# Shaping a minibinder for a mycobacterial antitoxin

The starting design was a 93-residue minibinder, with three helices and a long tail, set against a TNT antitoxin family protein from Mycobacteriaceae.

Target: MSKPPTLSADVTGWARTAHYVTLIADDGDIQLRSETGTPTGYYIRRRGSDRLELTQTDDGDTEQPLLFVADIEVLERYLIGLFVL

Starting binder: NSLLSLMKKMSKKDLRRFKLNARLIRIAHYLIFIYKKKVRKAKKDGDDKKLKKAKRKVRIIKRYRFSFEKRKAKILEKYVGQDSGFEFAANNQ

The predicted pose of the binder on its target:
Amino acid sequence: MSKPPTLSADVTGWARTAHYVTLIADDGDIQLRSETGTPTGYYIRRRGSDRLELTQTDDGDTEQPLLFVADIEVLERYLIGLFVL
Amino acid sequence: NSLLSLMKKMSKKDLRRFKLNARLIRIAHYLIFIYKKKVRKAKKDGDDKKLKKAKRKVRIIKRYRFSFEKRKAKILEKYVGQDSGFEFAANNQ
């Protein structure tokens, strides 16, 4: 049984300082979408009960998978460097 | 906050390398933004030479960005448990 992934408030707050909005789809997938300038977005997609996929896309381009993990906290740690200057 | 606790466990060298690659990724995001604007303008203008050139630059920058993502992921992998299911994806670009 899989639950939708949930990003922590710390991560969504850091994303906001880098001008990324966090959107949750009806199926529970997460999108990190730039509000300004850059066309880059990230998706966190559920691929099984213990398998999450991080993808990267550029304004309508085909998604490039980056990383698979079981634990959303690993993805959070991976993403933090994108938002910190 | 468990997000920052793993970062504290990284060696100083690995943390610097992790941050460097994250910064390079962000620079690549900006460059892709710039060249994708040039793609749209060349398309609107019907300038096939400029269109091909700008598209090539986007493709090259995406390949560099993927390499930076891979390096960043490999550093993090050293600090996650075996039950994490950690796997970096193949490049499909």
């Amino acid at each position: 049984m899989s639950k939708p992934p949930t990003l922590s408030a710390d991560v969504t707050g850091w994303a906001r300082t880098a001008h990324y909005v966090t959107l949750i789809a009806d199926d529970g997938d997460i999108q990190l979408r730039s509000e300004t300038g850059t066309p880059t977005g990230y998706y966190i997609r559920r691929r099984g009960s213990d398998r999450l996929e991080l993808t990267q896309t550029d304004d309508g381009d085909t998604e490039q998978p980056l990383l698979f993990v079981a634990d959303i906290e690993v993805l959070e740690r991976y993403l933090i460097g994108l938002f910190v200057l | 906050n468990s997000l920052l606790s793993l970062m504290k466990k990284m060696s100083k060298k690995d943390l610097r390398r992790f941050k460097l690659n994250a910064r390079l990724i962000r620079i690549a995001h900006y460059l892709i933004f710039i060249y994708k604007k040039k793609v749209r303008k060349a398309k609107k203008d019907g300038d096939d030479k400029k269109l091909k050139k700008a598209k090539r630059k986007v493709r090259i920058i995406k390949r560099y960005r993927f390499s930076f993502e891979k390096r960043k992921a490999k550093i993090l992998e050293k600090y996650v448990g075996q039950d994490s299911g950690f796997e970096f994806a193949a490049n499909n670009q």

Every complex was a predicted structure, and every effect on binding was computed rather than measured.

The binder's first and third helices leaned on the target helix bearing Arg77 and Tyr78. Its second and third helices met the target's polar patch around Thr40, Gln56 and Asp58, while its tail paired, backbone to backbone, with the target strand through Leu66 and Phe68. All changes were made in the binder, and the starting design served as the first lead.

## 1. Positions 33 and 83

Tryptophan in place of Phe33, with valine in place of Asp83, was predicted to destabilize the complex greatly. The larger ring covered the same target loop, Gly37 to Pro39, and found no new partner. In the tail, Asp83 had only grazed the target's Ala70, and valine made no lasting contact. Neither change could be singled out.

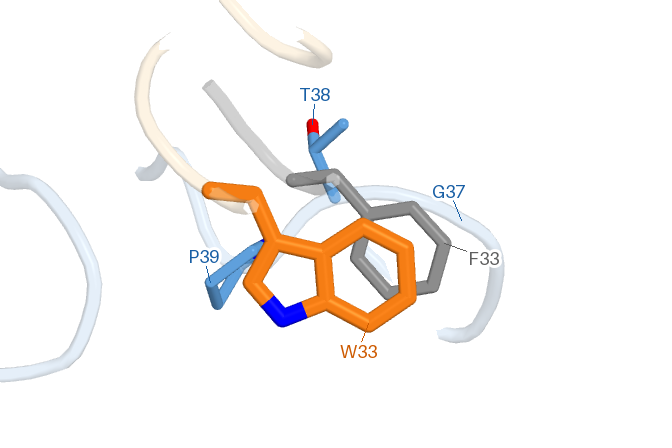
Tryptophan (orange) in place of Phe33 (gray), beside the target's Gly37, Thr38 and Pro39 (blue). The close-ups each come from a single predicted structure, whose polar contacts are dashed; the text follows the consensus of the predictions, so the two can differ.

## 2. Positions 73 and 80

Leucine in place of Ala73 and tyrosine in place of Val80 brought a large predicted destabilization. Both enlarged third-helix side chains facing the target's helix. Leucine still met the target's Tyr78, but tyrosine left Val74 for Arg77, perhaps because this seam had little spare room.

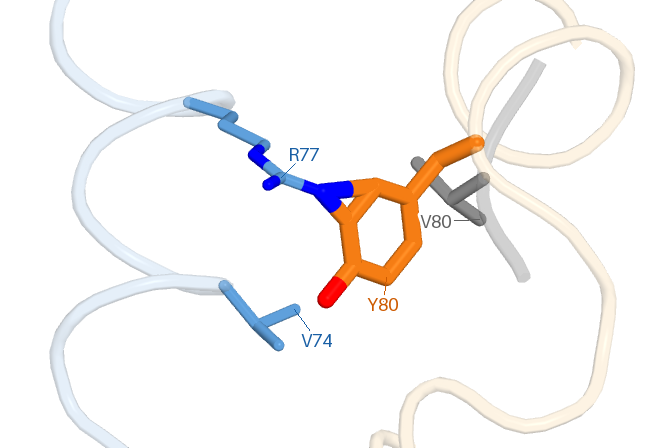
Tyrosine in place of Val80, with target Val74 and Arg77, the old binder overlaid on the new pose.

## 3. Positions 66 and 87

With valine in place of Phe66 and glutamine in place of Glu87, predicted stability fell sharply. Phenylalanine had reached from the third helix to the target's Gln64 and Leu66; the shorter valine held neither, a plausible cost. Glutamine kept the backbone bond to the target's Phe68 and turned a salt bridge with Arg51 into a hydrogen bond.

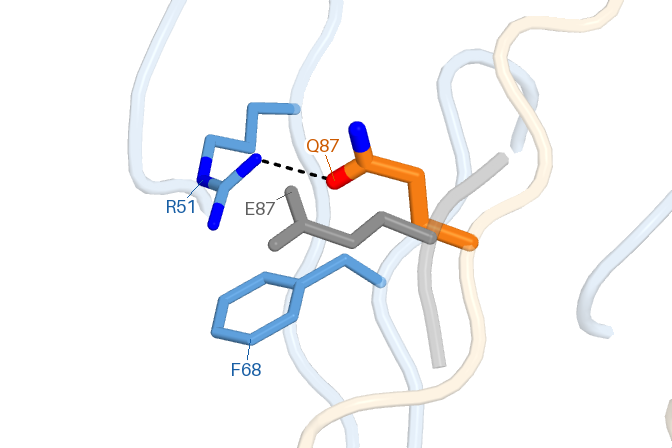
Glutamine in place of Glu87, near target Arg51 and Phe68.

## 4. Positions 32 and 72

Threonine in place of Ile32, alongside arginine in place of Lys72, was predicted to destabilize the complex severely. On the second helix, threonine moved from the target's Asp58 to Pro39. Arginine kept lysine's hold on the target's Tyr78 and added Gly81 and Leu82, so contacts alone did not explain the decline.

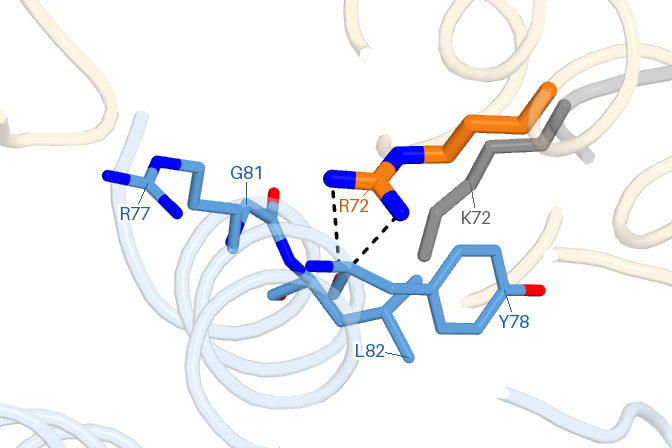
Arginine in place of Lys72, with target Arg77, Tyr78, Gly81 and Leu82.

## 5. Positions 5 and 72

Proline in place of Ser5 and tyrosine in place of Lys72 were predicted to stabilize the complex. Position 5 had no lasting target contact either way. Lysine had engaged only the target's Tyr78, whereas tyrosine also lay against Gly81 and Leu82 and hydrogen-bonded to the backbone of Tyr78 and Leu82. A rigid ring with a polar tip may have suited this helix surface better than a flexible, charged chain, though proline's share was unknown. Both changes passed into the current lead.

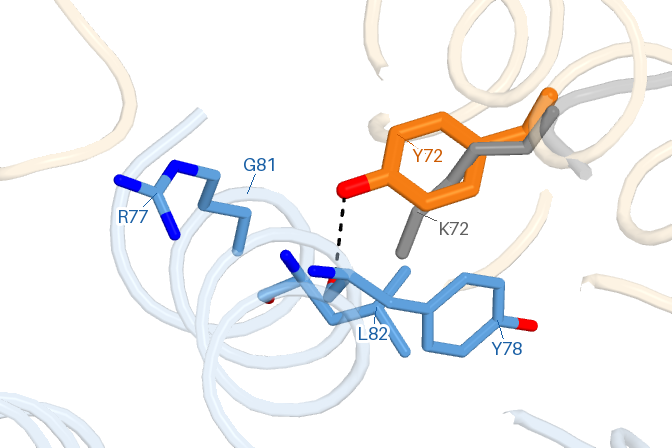
Tyrosine in place of Lys72, with target Arg77, Tyr78, Gly81 and Leu82.

## 6. Positions 69 and 88

Leucine in place of Glu69, with histidine in place of Phe88, was predicted to stabilize the complex further. Glutamate had touched the target's Leu66 and hydrogen-bonded to Gln56. Leucine spanned the target's Leu66 and Leu82, while the binder's His29 and Arg65 took up Gln56. Removing a charge from between hydrophobic side chains plausibly helped. In the tail, histidine only brushed the target's Leu66, where phenylalanine had rested. This variant became the current lead, carrying both changes.

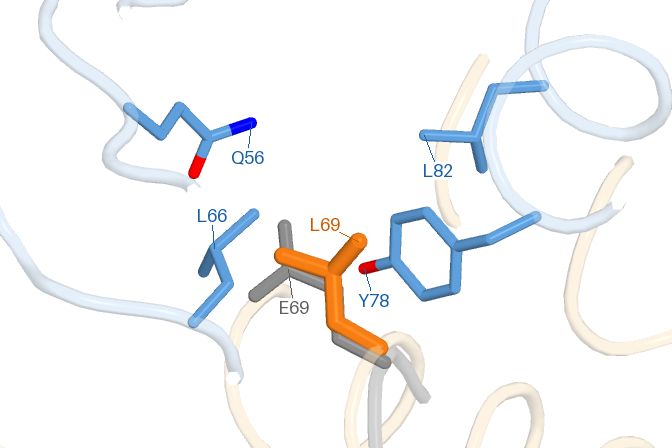
Leucine in place of Glu69, among target Gln56, Leu66, Tyr78 and Leu82.

## 7. Positions 73 and 85

Leucine in place of Ala73, now with alanine in place of Gly85, was predicted to be strongly destabilizing. No reliable binding arrangement emerged, so new contacts could not be read. Ala73 had sat against the target's Tyr78, and Gly85 had skimmed Phe68 to Ala70. Crowding or lost tail flexibility were only possibilities.

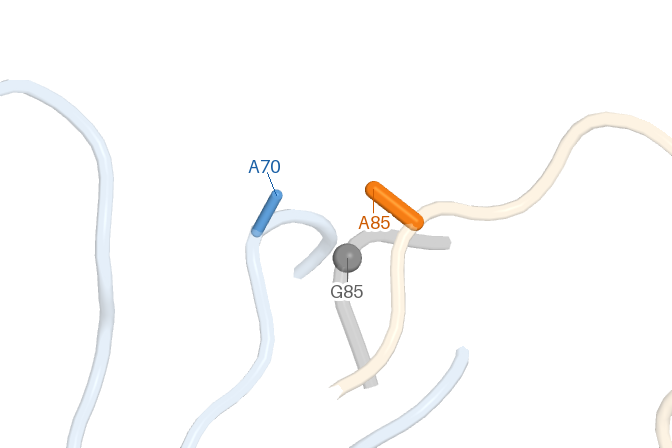
Alanine in place of Gly85, near target Ala70.

## 8. Positions 26 and 90

Predicted stability dropped with tyrosine in place of Arg26 and leucine in place of Ala90. Arginine had reached from the second helix to the backbone of the target's Phe83, while tyrosine found no lasting partner. In the tail, leucine lost alanine's backbone bond to the target's Gln64. Either loss could have mattered.

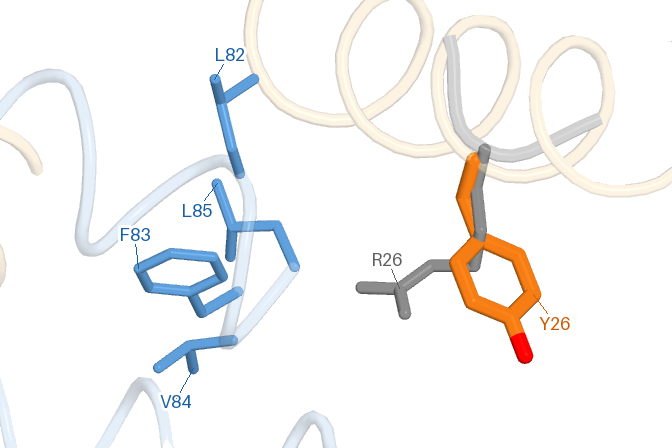
Tyrosine in place of Arg26, with target Leu82, Phe83, Val84 and Leu85.

## 9. Positions 80 and 87

Alanine in place of Val80 and lysine in place of Glu87 were predicted to destabilize the complex. Alanine still touched the target's Val74, with less surface to offer. Lysine kept the backbone bond to the target's Phe68 but lost the side-chain contacts, and its positive charge may have been unwelcome near Arg51.

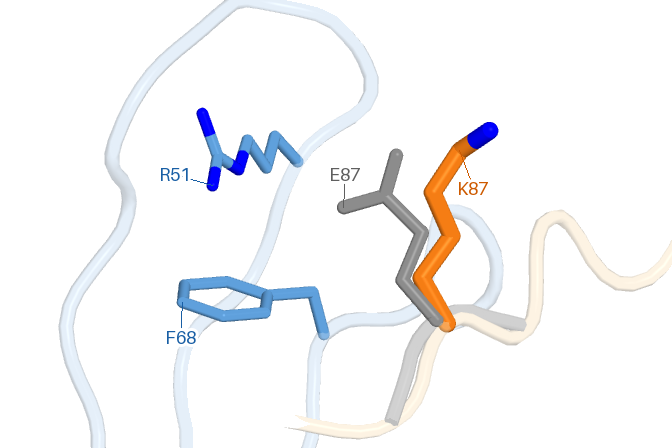
Lysine in place of Glu87, near target Arg51 and Phe68.

## 10. Positions 69 and 92

A large predicted destabilization followed isoleucine in place of Leu69 and leucine in place of Asn92. Isoleucine, branching closer to the backbone, kept the target's Leu66 but missed Leu82. Near the tail's tip, leucine gave up asparagine's hydrogen bonds to the target's Glu63 and Gln64 and settled on Phe68.

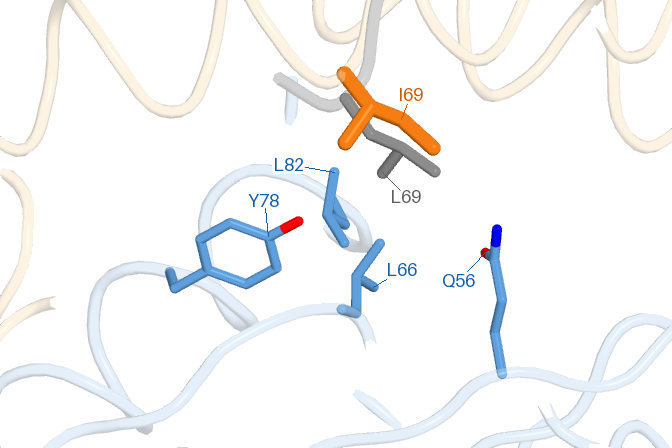
Isoleucine in place of Leu69, among target Gln56, Leu66, Tyr78 and Leu82.

## 11. Positions 40 and 87

Methionine in place of Arg40 and valine in place of Glu87 left predicted stability essentially unchanged, and the current lead stayed. Arginine, on the second helix, had by then only grazed the target's Asp59, and methionine made no lasting contact. Valine lost the salt bridge to the target's Arg51 but preserved the backbone bond to Phe68, suggesting that the bridge was dispensable.

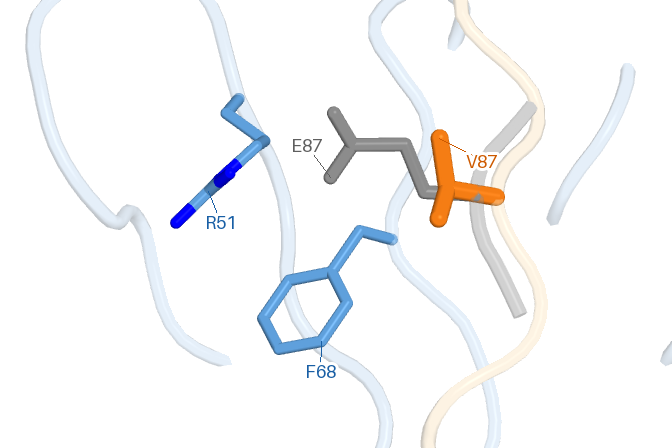
Valine in place of Glu87, near target Arg51 and Phe68.

## 12. Positions 7 and 72

Phenylalanine in place of both Met7 and Tyr72 was predicted to destabilize the complex. On the first helix, the new ring kept the target's Leu85 and added Arg77 and Ile80. At position 72, packing survived, but without the hydroxyl the hydrogen bonds to the target's Tyr78 and Leu82 backbone vanished. That pointed to a role for the hydroxyl, without isolating it.

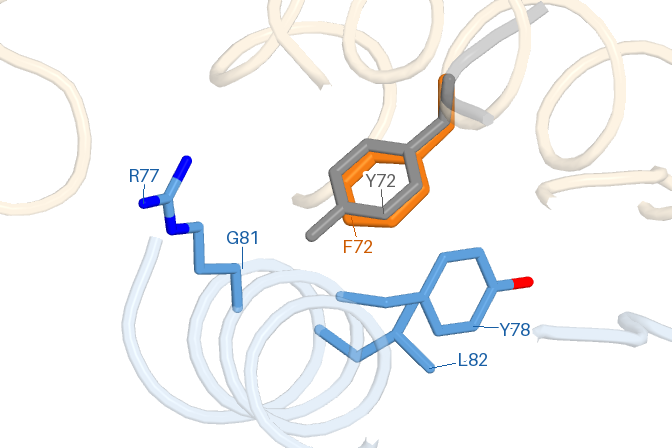
Phenylalanine in place of Tyr72, with target Arg77, Tyr78, Gly81 and Leu82.

## 13. Positions 76 and 84

With phenylalanine in place of both Leu76 and Ser84, the complex was predicted to be far less stable. Phe76 added the target's Arg77 to leucine's contact with Tyr78. Phe84 lay against the target's Leu67, Val69, Val74 and Tyr78, and its backbone bond moved from Ala70 to Phe68. That shift suggested the extra packing came at the price of a displaced tail.

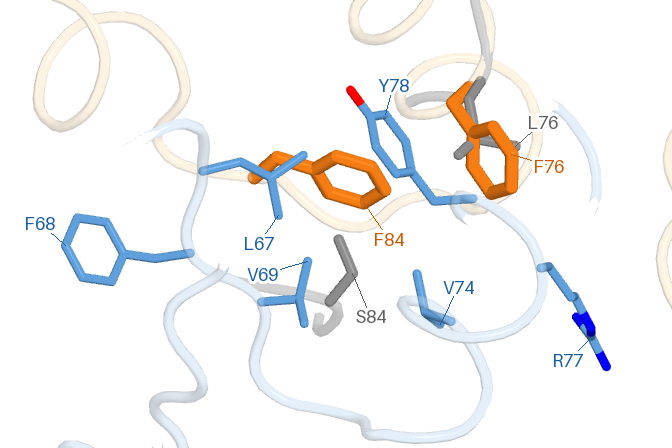
Phenylalanine in place of Ser84 and Leu76, with target Leu67, Phe68, Val69, Val74, Arg77 and Tyr78, the old binder overlaid on the new pose.

## 14. Positions 32 and 92

Arginine in place of Ile32, paired with leucine in place of Asn92, was predicted to destabilize the complex heavily. Arginine formed a salt bridge with the target's Asp58, which isoleucine had only brushed. Leucine again traded hydrogen bonds at the target's Glu63 and Gln64 for Phe68, and the binder's Met7, Phe18 and Ala22 all left the target's Leu85.

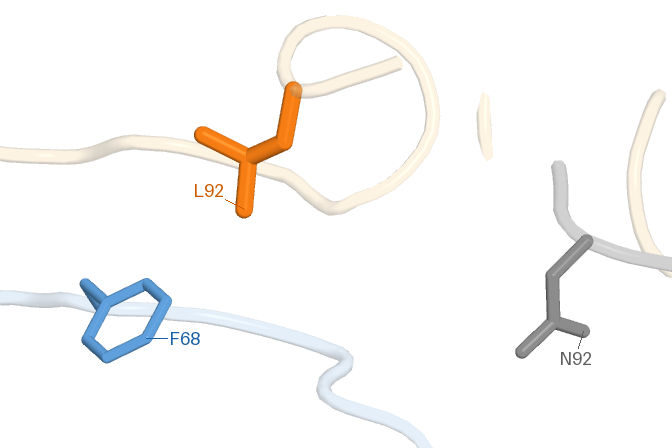
Leucine in place of Asn92, near target Phe68, the old binder overlaid on the new pose.

## 15. Positions 3 and 32

Tryptophan in place of Leu3 and lysine in place of Ile32 caused a steep fall in predicted stability. Tryptophan kept leucine's partners, the target's Arg77 and Ile80, adding Gly81 and a hydrogen bond to the Arg77 backbone. Lysine engaged the target's Thr40 and Asp58. Yet the same packing around the target's Leu85 disappeared, so local gains may have cost the wider fit.

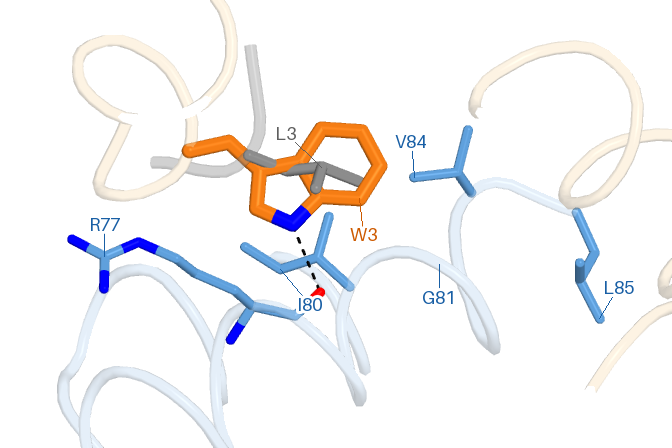
Tryptophan in place of Leu3, with target Arg77, Ile80, Gly81, Val84 and Leu85.

## 16. Positions 69 and 85

Valine in place of Leu69, with aspartate in place of Gly85, was predicted to destabilize the complex greatly. Aspartate gained a backbone bond to the target's Ala70, which glycine had only skimmed. Valine scarcely reached the target's Leu66 and, like isoleucine, missed Leu82, suggesting that leucine's reach mattered.

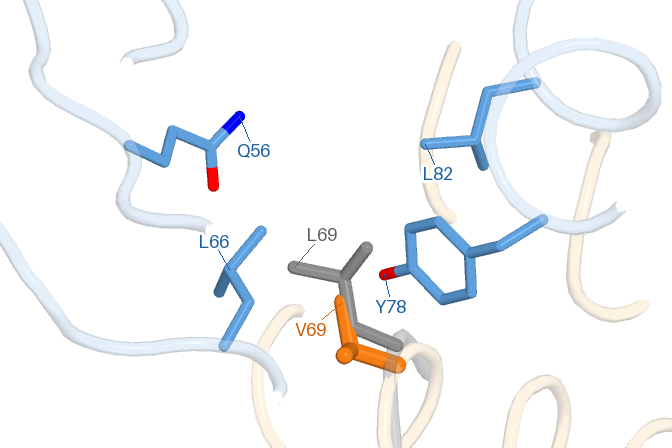
Valine in place of Leu69, among target Gln56, Leu66, Tyr78 and Leu82.

## What the target asked of a binder

The best design was variant 6, carrying Pro5, Leu69, Tyr72 and His88. Its interface was modelled with confidence, and its complex was predicted to be far more stable than the starting one.

Final binder: NSLLPLMKKMSKKDLRRFKLNARLIRIAHYLIFIYKKKVRKAKKDGDDKKLKKAKRKVRIIKRYRFSFLKRYAKILEKYVGQDSGFEHAANNQ

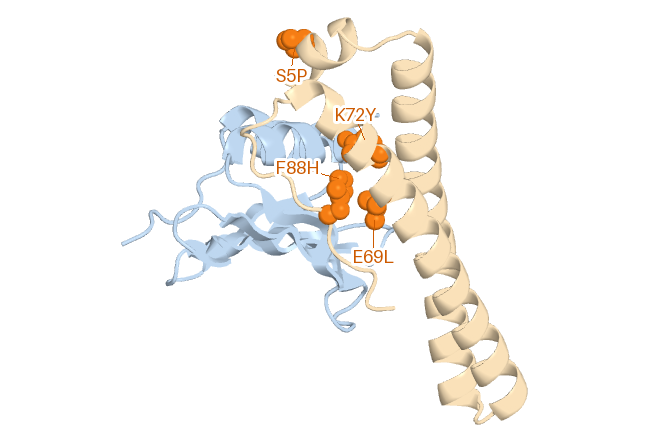
The final complex, with the target pale blue, the binder pale orange and side chains differing from the start as orange spheres.

Because changes came in pairs, individual preferences remained inferences. At the center, the predictions favored leucine at binder position 69, spanning the target's Leu66 and Leu82, and tyrosine at 72, combining ring packing with hydrogen bonds to the target's backbone. Nearby, they favored keeping the binder's aromatic Phe66 and its modest hydrophobic residues Ala73, Leu76 and Val80.

Around that center, the favored design held the target's polar patch with His29, Lys36, Lys62 and Arg65, and reached the target's backbone with Arg26. Its tail stayed paired with the target strand, with small residues at 84, 85 and 90 and polar Asn92 near the tip. Binder position 87 appeared to tolerate valine as well as glutamate.

The predictions disfavored variants with isoleucine or valine at binder position 69, added bulk along the target's helix at 3, 7, 73, 76 or 80, a polar or charged residue replacing Ile32, or leucine at 92. Extra contacts alone were a poor guide to predicted stability.